# Questions on a modelled interface: a minibinder and a MoaD/ThiS family protein

The target is a MoaD/ThiS family protein from Saprospiraceae.

Target sequence: MITIFIPTPLRRFTSDKSSVIVAARNVTEAIRQLITSHPSLSPYIYDESELIRKHVRIYLGEEDIREKQGTDTLLKDGDELSIIPAIAGGSGLVN

Starting binder, the first reference: SKRLRELVNTIIGAYDNYLKPVFADNKKMQKYIGLIKQGPGSGELKKLLKLALKEAKAPKASAPDQKAALRIAKRPIRKAIEQIEKEQQ

The predicted pose of the binder on its target:
Amino acid sequence: MITIFIPTPLRRFTSDKSSVIVAARNVTEAIRQLITSHPSLSPYIYDESELIRKHVRIYLGEEDIREKQGTDTLLKDGDELSIIPAIAGGSGLVN
Amino acid sequence: SKRLRELVNTIIGAYDNYLKPVFADNKKMQKYIGLIKQGPGSGELKKLLKLALKEAKAPKASAPDQKAALRIAKRPIRKAIEQIEKEQQ
């Protein structure tokens, strides 16, 4: 079983829960299970092609999955995923 | 640099999406994050990141999502400081 932490602004779509628990073998399956259970999350996580949005980061524990196998990254029982929508083009960027 | 911008965006993302309650009573951290969002020059950004890292080591986050977000935020803070120092050489 995998714990997926939900960003605070999106908890209105998960009955105010901070996490959703899914059965999944990799990140792709985990996100699919999340969206299947909570379809209103889809526009905030997937683009129109059902690929993870460019400005959404996913962490396995402390590690960005981009530093691993991306959405093919394998998961094991007790793993924790964090969804972090990043603000694209935000004014806080360093020159 | 592109890498520095990605690191800063991760820090802001973790704060905005999970950590605001953790720092609700920490006016220093709120100030530092606000100033980081304004896009300061690299010298000021480094000072703010060091101050934010100090505040991030102190809180007692008990909720699992908050604990995970703190761990996620601390690493890119350290990496961003290192990146600025490398670019200043």

Every structure here is a computer model, and every verdict is a prediction scored from such models, not a laboratory measurement.

## Helix 1 along the target's strands

Q: Two changes in the binder's helix 1 are made together, L4Y/Y18V. How does the variant compare with the reference?

A: It is far inferior by the score, so the reference stays. In the reference, binder L4 has no steady contact with the target, while binder Y18 lies against target F5, I6, P7 and I83, and its side chain hydrogen-bonds to the backbone of F5 and I83. The variant has no reliable modelled placement, so its new contacts can't be read. Valine has no hydroxyl or ring, so losing the tyrosine's bonds probably hurts, though L4Y is not tested separately.

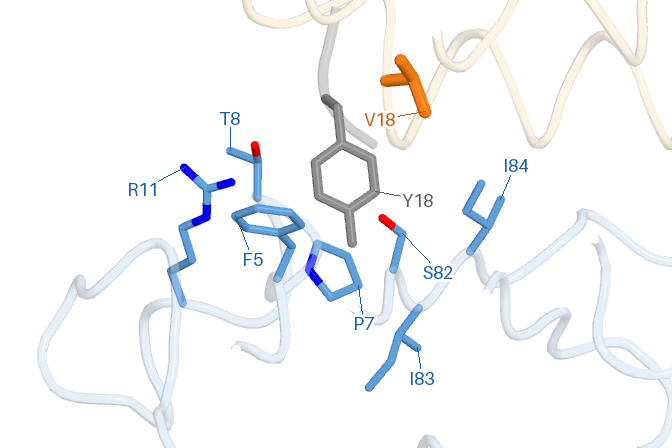
Close-up of Y18V, laid onto the earlier pose, with target residues F5, P7, T8, R11, S82, I83 and I84. In every panel, a dashed line is a polar contact in that particular model; the text counts only contacts that most of the models share.

Q: Further up the same helix, a single change is T10I. What does the bulkier, nonpolar side chain do?

A: This variant is far superior by the score and becomes the reference. Binder T10 touches only target Y59; I10 reaches both R57 and Y59. Nearby, binder E6 gains a salt bridge with target R57, and binder N9 gains contact with target A86. A likely reason is that isoleucine offers more nonpolar surface to the tyrosine than threonine does.

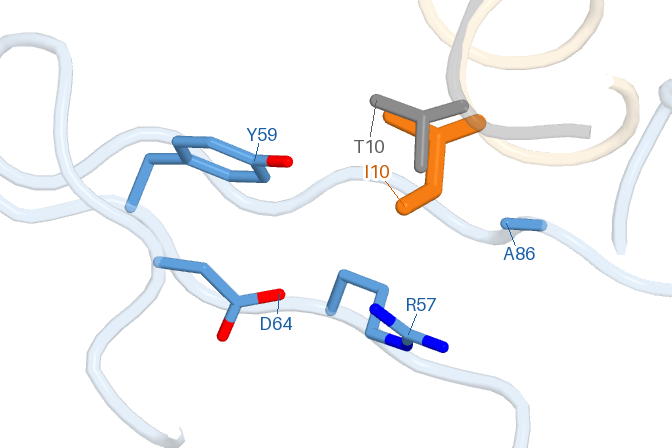
Close-up of T10I, with target residues R57, Y59, D64 and A86.

Q: Now a charge goes in at the same position, with a second change one helical turn along: I10E/A14V. Does a partner for R57 help?

A: The variant is inferior by the score, and I10 and A14 are kept. Binder E10 still touches target R57 and Y59, adding a salt bridge to the first and a hydrogen bond to the second. V14 also settles against target I84. But E10 sits near target D64, which has the same charge, and E6 loses its own salt bridge with R57. N9's contact with A86 and N17's side-chain bond to the backbone of P85 go too. The new salt bridge may largely replace an old one, but the two changes can't be separated.

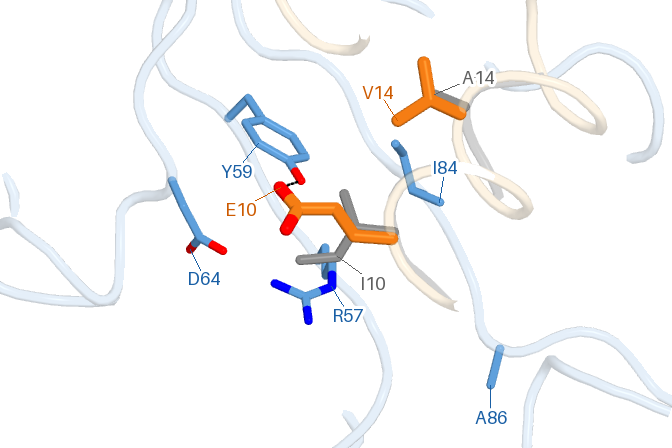
Close-up of I10E/A14V, with target residues R57, Y59, D64, I84 and A86.

## Helix 4 and the loop before it

Q: On the binder's helix 4, D65E lengthens an acidic side chain by one carbon. Does the charge keep its role?

A: By the score the variant is level with the reference, which stays. Binder D65 touches target F5 and forms a salt bridge with target R11. E65 keeps F5 but trades R11 for a contact and hydrogen bond with target S18. The whole pose shifts: binder K79 loses its salt bridge with target E67, while I12 and Y18 gain contacts with target I87 and I84. These gains and losses may roughly cancel.

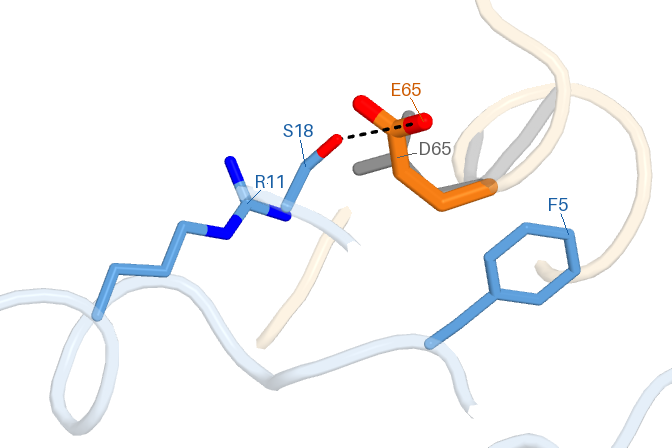
Close-up of D65E, with target residues F5, R11 and S18.

Q: P59A lies in the binder's loop between helices 3 and 4. Can a change there matter?

A: Yes: the variant is superior by the score and becomes the reference. Neither P59 nor A59 has a steady contact with the target, so the contacts do not explain the gain.

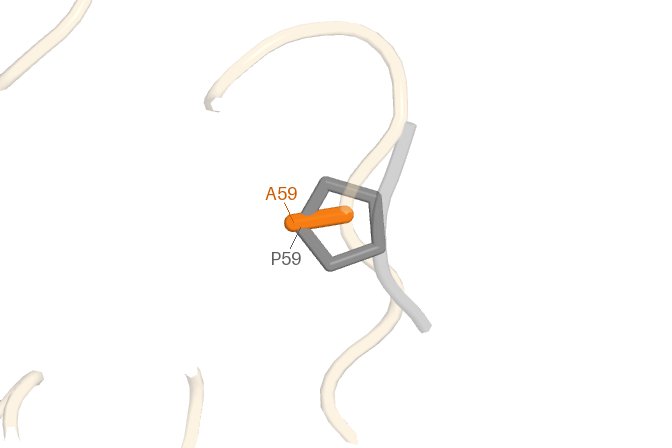
Close-up of P59A, where no target residue is close enough to be drawn.

## Helix 1 beside P7 and T8

Q: Back on helix 1, N17E replaces a neutral polar side chain with an acidic one. What follows?

A: The variant is far inferior by the score, and N17 stays. Binder N17 touches target P7 and P85, its backbone hydrogen-bonds with T8, and its side chain bonds to the backbone of P85. E17 keeps the T8 bonds and both prolines, adds P9, and loses the side-chain bond. The likely trouble is a negative charge set among nonpolar prolines.

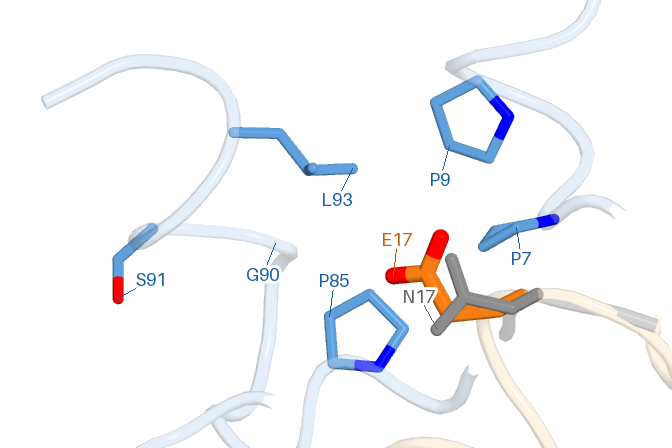
Close-up of N17E, with target residues P7, P9, P85, G90, S91 and L93.

Q: At the same position, N17S puts in something smaller, still polar and uncharged. Is that enough?

A: This variant is superior by the score and becomes the reference. S17 also loses the side-chain bond to P85, and its contact narrows to target P7, while the backbone bonds with T8 remain. The bond to P85 therefore seems dispensable, and a small neutral side chain may simply suit this spot.

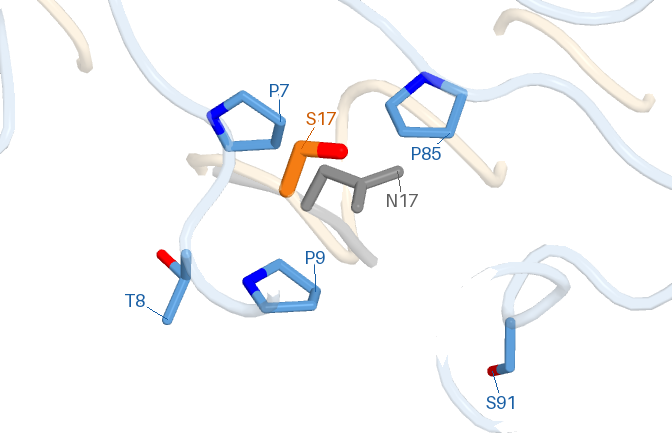
Close-up of N17S, with target residues P7, T8, P9, P85 and S91.

## Around Y59, from both helices

Q: Two nonpolar side chains that touch target Y59 change together, I10A on helix 1 and I72R on helix 4. What becomes of that contact?

A: The variant is far inferior by the score, so both isoleucines stay. A10 keeps target R57 but loses Y59. R72 keeps Y59, swaps target I84 for E62, and hydrogen-bonds to target S82. E6's salt bridge with R57 and N9's contact with A86 also disappear. Less nonpolar surface around Y59 is a plausible cause, but the pair does not show which change costs more.

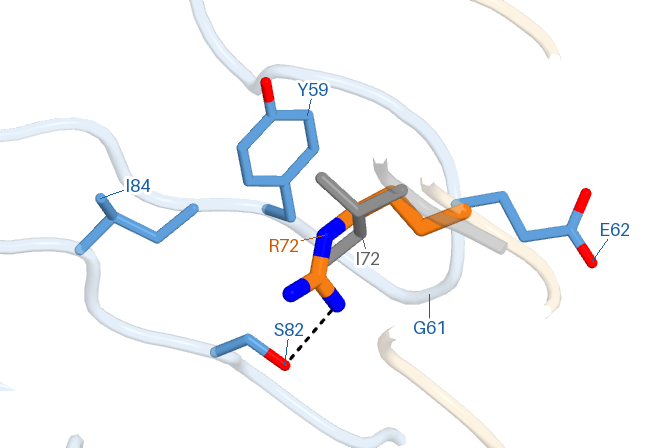
Close-up of I72R, with target residues Y59, G61, E62, S82 and I84.

Q: Further along helix 4, E82A removes a charge. Does the target notice?

A: The variant is level with the reference by the score, and E82 stays. Neither side chain has a steady contact with the target, which fits the result.

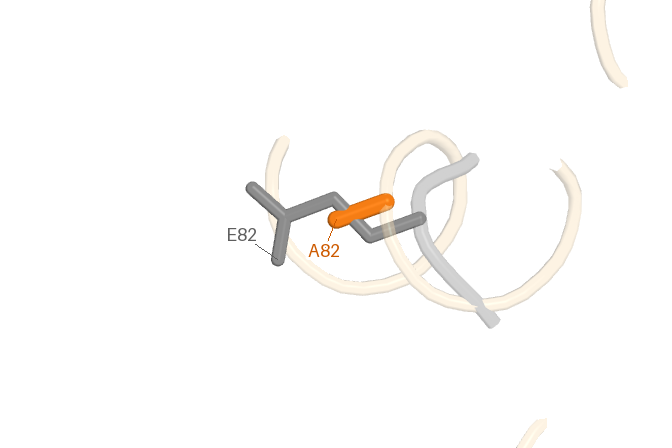
Close-up of E82A, where no target residue is close enough to be drawn.

## Larger side chains on helix 1

Q: I10Y/S17L enlarges two interface positions at once. Is there room?

A: The variant is far inferior by the score, and the reference holds. I10 had rested on target R57 and Y59, and S17 on P7, with its backbone bonded to T8. No trustworthy pose emerges for the variant, so neither new side chain's contacts can be described. Added bulk may be the problem, but at which position is unknown.

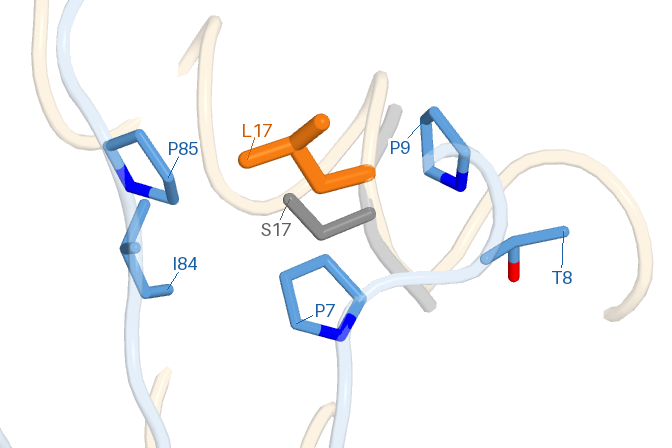
Close-up of S17L, with target residues P7, T8, P9, I84 and P85.

Q: S17I tries a branched nonpolar side chain, paired with K37R on the binder's helix 2. How does it fare?

A: It too is far inferior by the score, and neither change is kept. K37 has no steady target contact in the reference, and K37R preserves its charge, so S17I is the likelier culprit. With no dependable placement for the variant, that remains a guess.

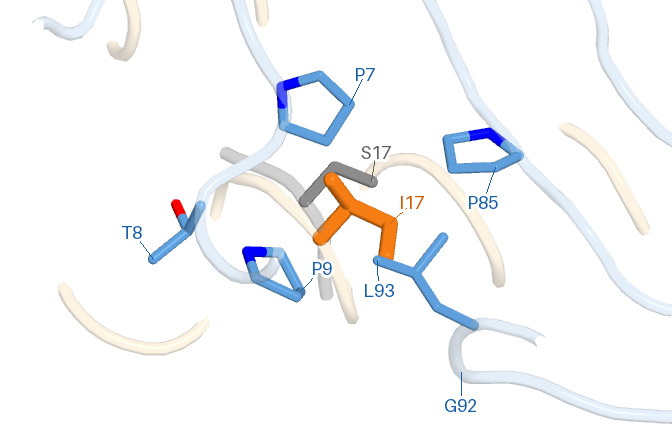
Close-up of S17I, with target residues P7, T8, P9, P85, G92 and L93.

## Helices 3 and 4, then position 17 again

Q: E55A on the binder's helix 3 comes with P76V on helix 4. Neither original residue touches the target steadily. What changes?

A: The variant is superior by the score, and both changes join the reference. V76 now rests against target Y59, while A55 still makes no steady contact. Binder N9 moves from target I87 to A88. The extra nonpolar contact on Y59 may help, but E55A is not ruled out as a contributor.

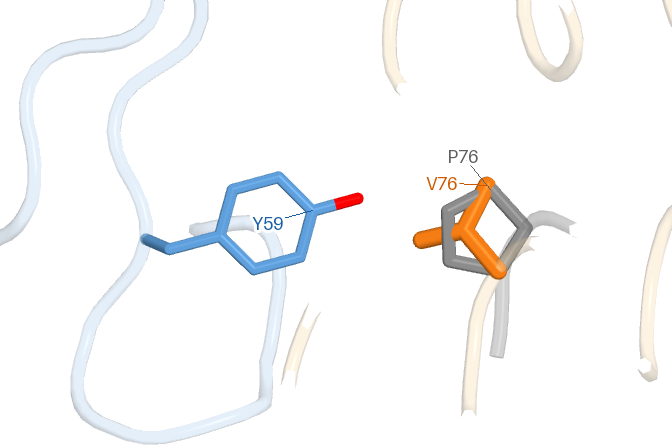
Close-up of P76V, with target residue Y59.

Q: S17T adds one methyl group to the serine on helix 1. Does it matter?

A: The variant is level with the reference by the score, so S17 stays. T17 touches target P7, P9 and P85 where S17 touches only P7, and the backbone bonds with T8 persist. Binder A14 also gains contact with I84. The extra contacts bring no predicted gain, but a slightly larger neutral side chain is tolerated.

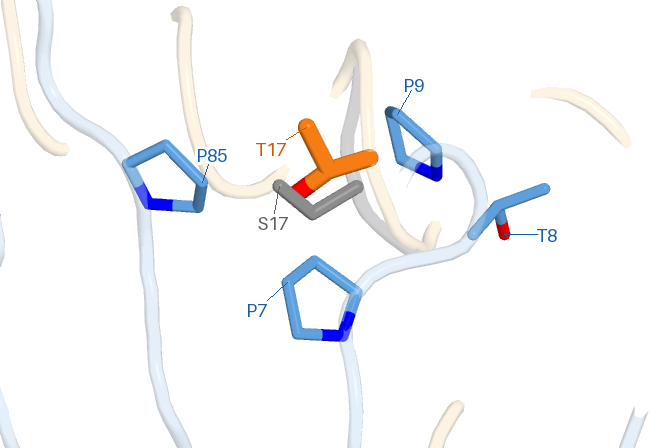
Close-up of S17T, with target residues P7, T8, P9 and P85.

## The charged and small positions

Q: D65G strips the side chain from a helix 4 position that forms a salt bridge with target R11. What is the cost?

A: None that shows: the variant is level with the reference by the score, and D65 stays. G65 loses the salt bridge and keeps only a marginal contact with target F5. As D65E also gives up R11 without a penalty, this salt bridge seems to add little.

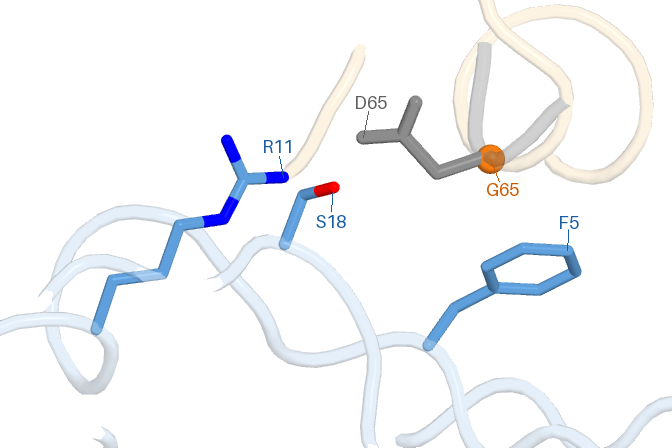
Close-up of D65G, with target residues F5, R11 and S18.

Q: Near the end of the helix 4 contact surface, K79H replaces a lysine paired with target E67. Can histidine stand in?

A: The variant is far inferior by the score, and K79 stays. H79 touches and hydrogen-bonds to both Y59 and E67, but the salt bridge is gone. The pose shifts, and binder P64 and D65 lose F5, with D65 also losing R11. The missing salt bridge is not a full explanation, since D65E loses it too and stays level; the altered pose may matter more.

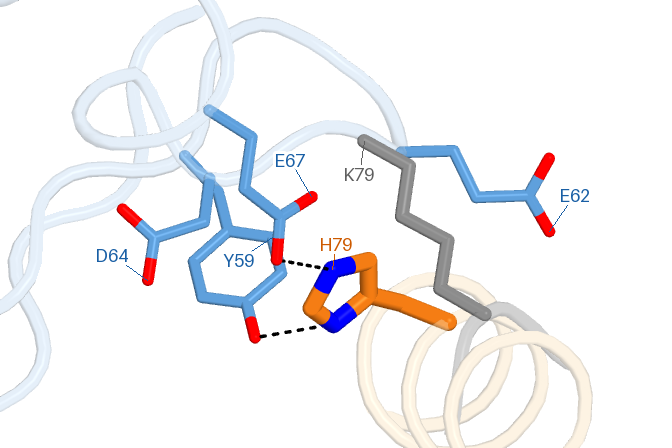
Close-up of K79H, with the old binder laid onto the new pose and target residues Y59, E62, D64 and E67.

Q: On helix 1, G13A adds a single methyl group. Does it find a partner?

A: It does, yet the variant is level with the reference by the score, and G13 stays. G13 only grazes target I84 and P85, while A13 rests on A86. One small contact is probably too little to register.

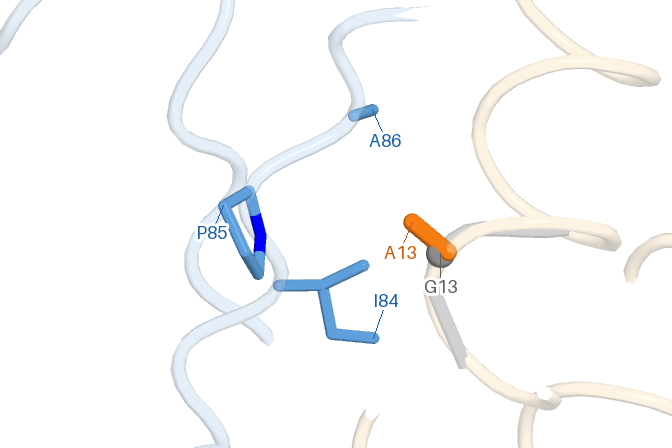
Close-up of G13A, with target residues I84, P85 and A86.

Q: Two helix 4 positions take large aromatic side chains, A68W/V76F. Does more ring surface suit the target?

A: The variant is far inferior by the score, and both changes are dropped. A68 rests on target F5; W68 instead meets Y59, S82 and I84, and its side chain hydrogen-bonds to the backbone of G61. F76 only brushes Y59. The pose shifts, costing N9 its contact with A88, R71 its salt bridge with E80, and I72 its contact with I84. The bulk probably displaces good neighbors, though the two changes' shares are unknown.

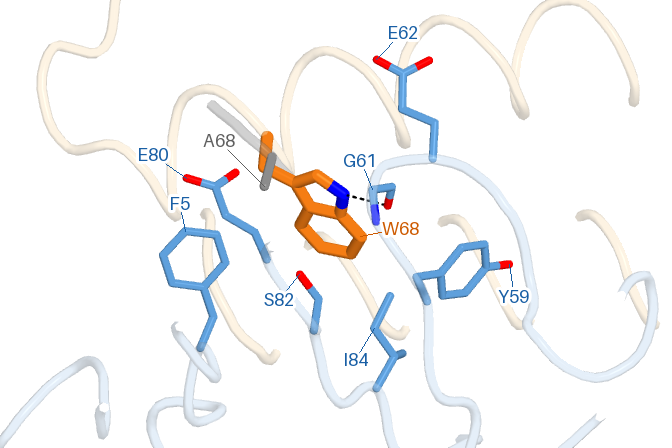
Close-up of A68W, with target residues F5, Y59, G61, E62, E80, S82 and I84.

## The whole interface

The last reference is the best design overall, far superior to the start by the score. It carries T10I, N17S, E55A, P59A and P76V.

Final binder: SKRLRELVNIIIGAYDSYLKPVFADNKKMQKYIGLIKQGPGSGELKKLLKLALKAAKAAKASAPDQKAALRIAKRVIRKAIEQIEKEQQ

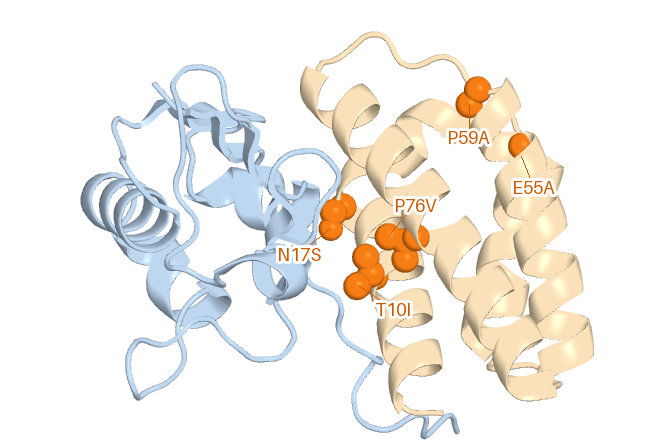
The whole final complex, with the target pale blue, the binder pale orange, and side chains that differ from the start shown as orange spheres.

## What this target wants from a binder

The predictions favor a binder whose helices 1 and 4 share the target's Y59. Position 10 calls for a medium-sized nonpolar side chain: isoleucine is far superior to threonine, and the variants with glutamate, alanine or tyrosine there all fall behind, though each carries a second change. I72 and V76 add nonpolar contacts from helix 4, with the same caution about paired changes.

Position 17, beside P7 and T8, favors a small, neutral, polar side chain. Serine and threonine score alike and asparagine somewhat lower, while glutamate is far inferior. Leucine and isoleucine appear only in paired variants that fail, so large nonpolar groups there are best avoided, with some doubt. Y18 is worth keeping for its contacts and its bonds to the backbone of F5 and I83, though its only test is also paired.

On helix 4, K79 is better kept than changed to histidine, and A68 is probably best left small. Position 65 is forgiving: aspartate, glutamate and glycine score alike. R3, R71 and R75 form modelled salt bridges with the acidic residues E62, E67 and E80, a sensible match of charge, but no variant tests them.

Finally, more contacts do not guarantee a better score, and P59A shows that a residue away from the interface can matter for reasons the contacts do not reveal.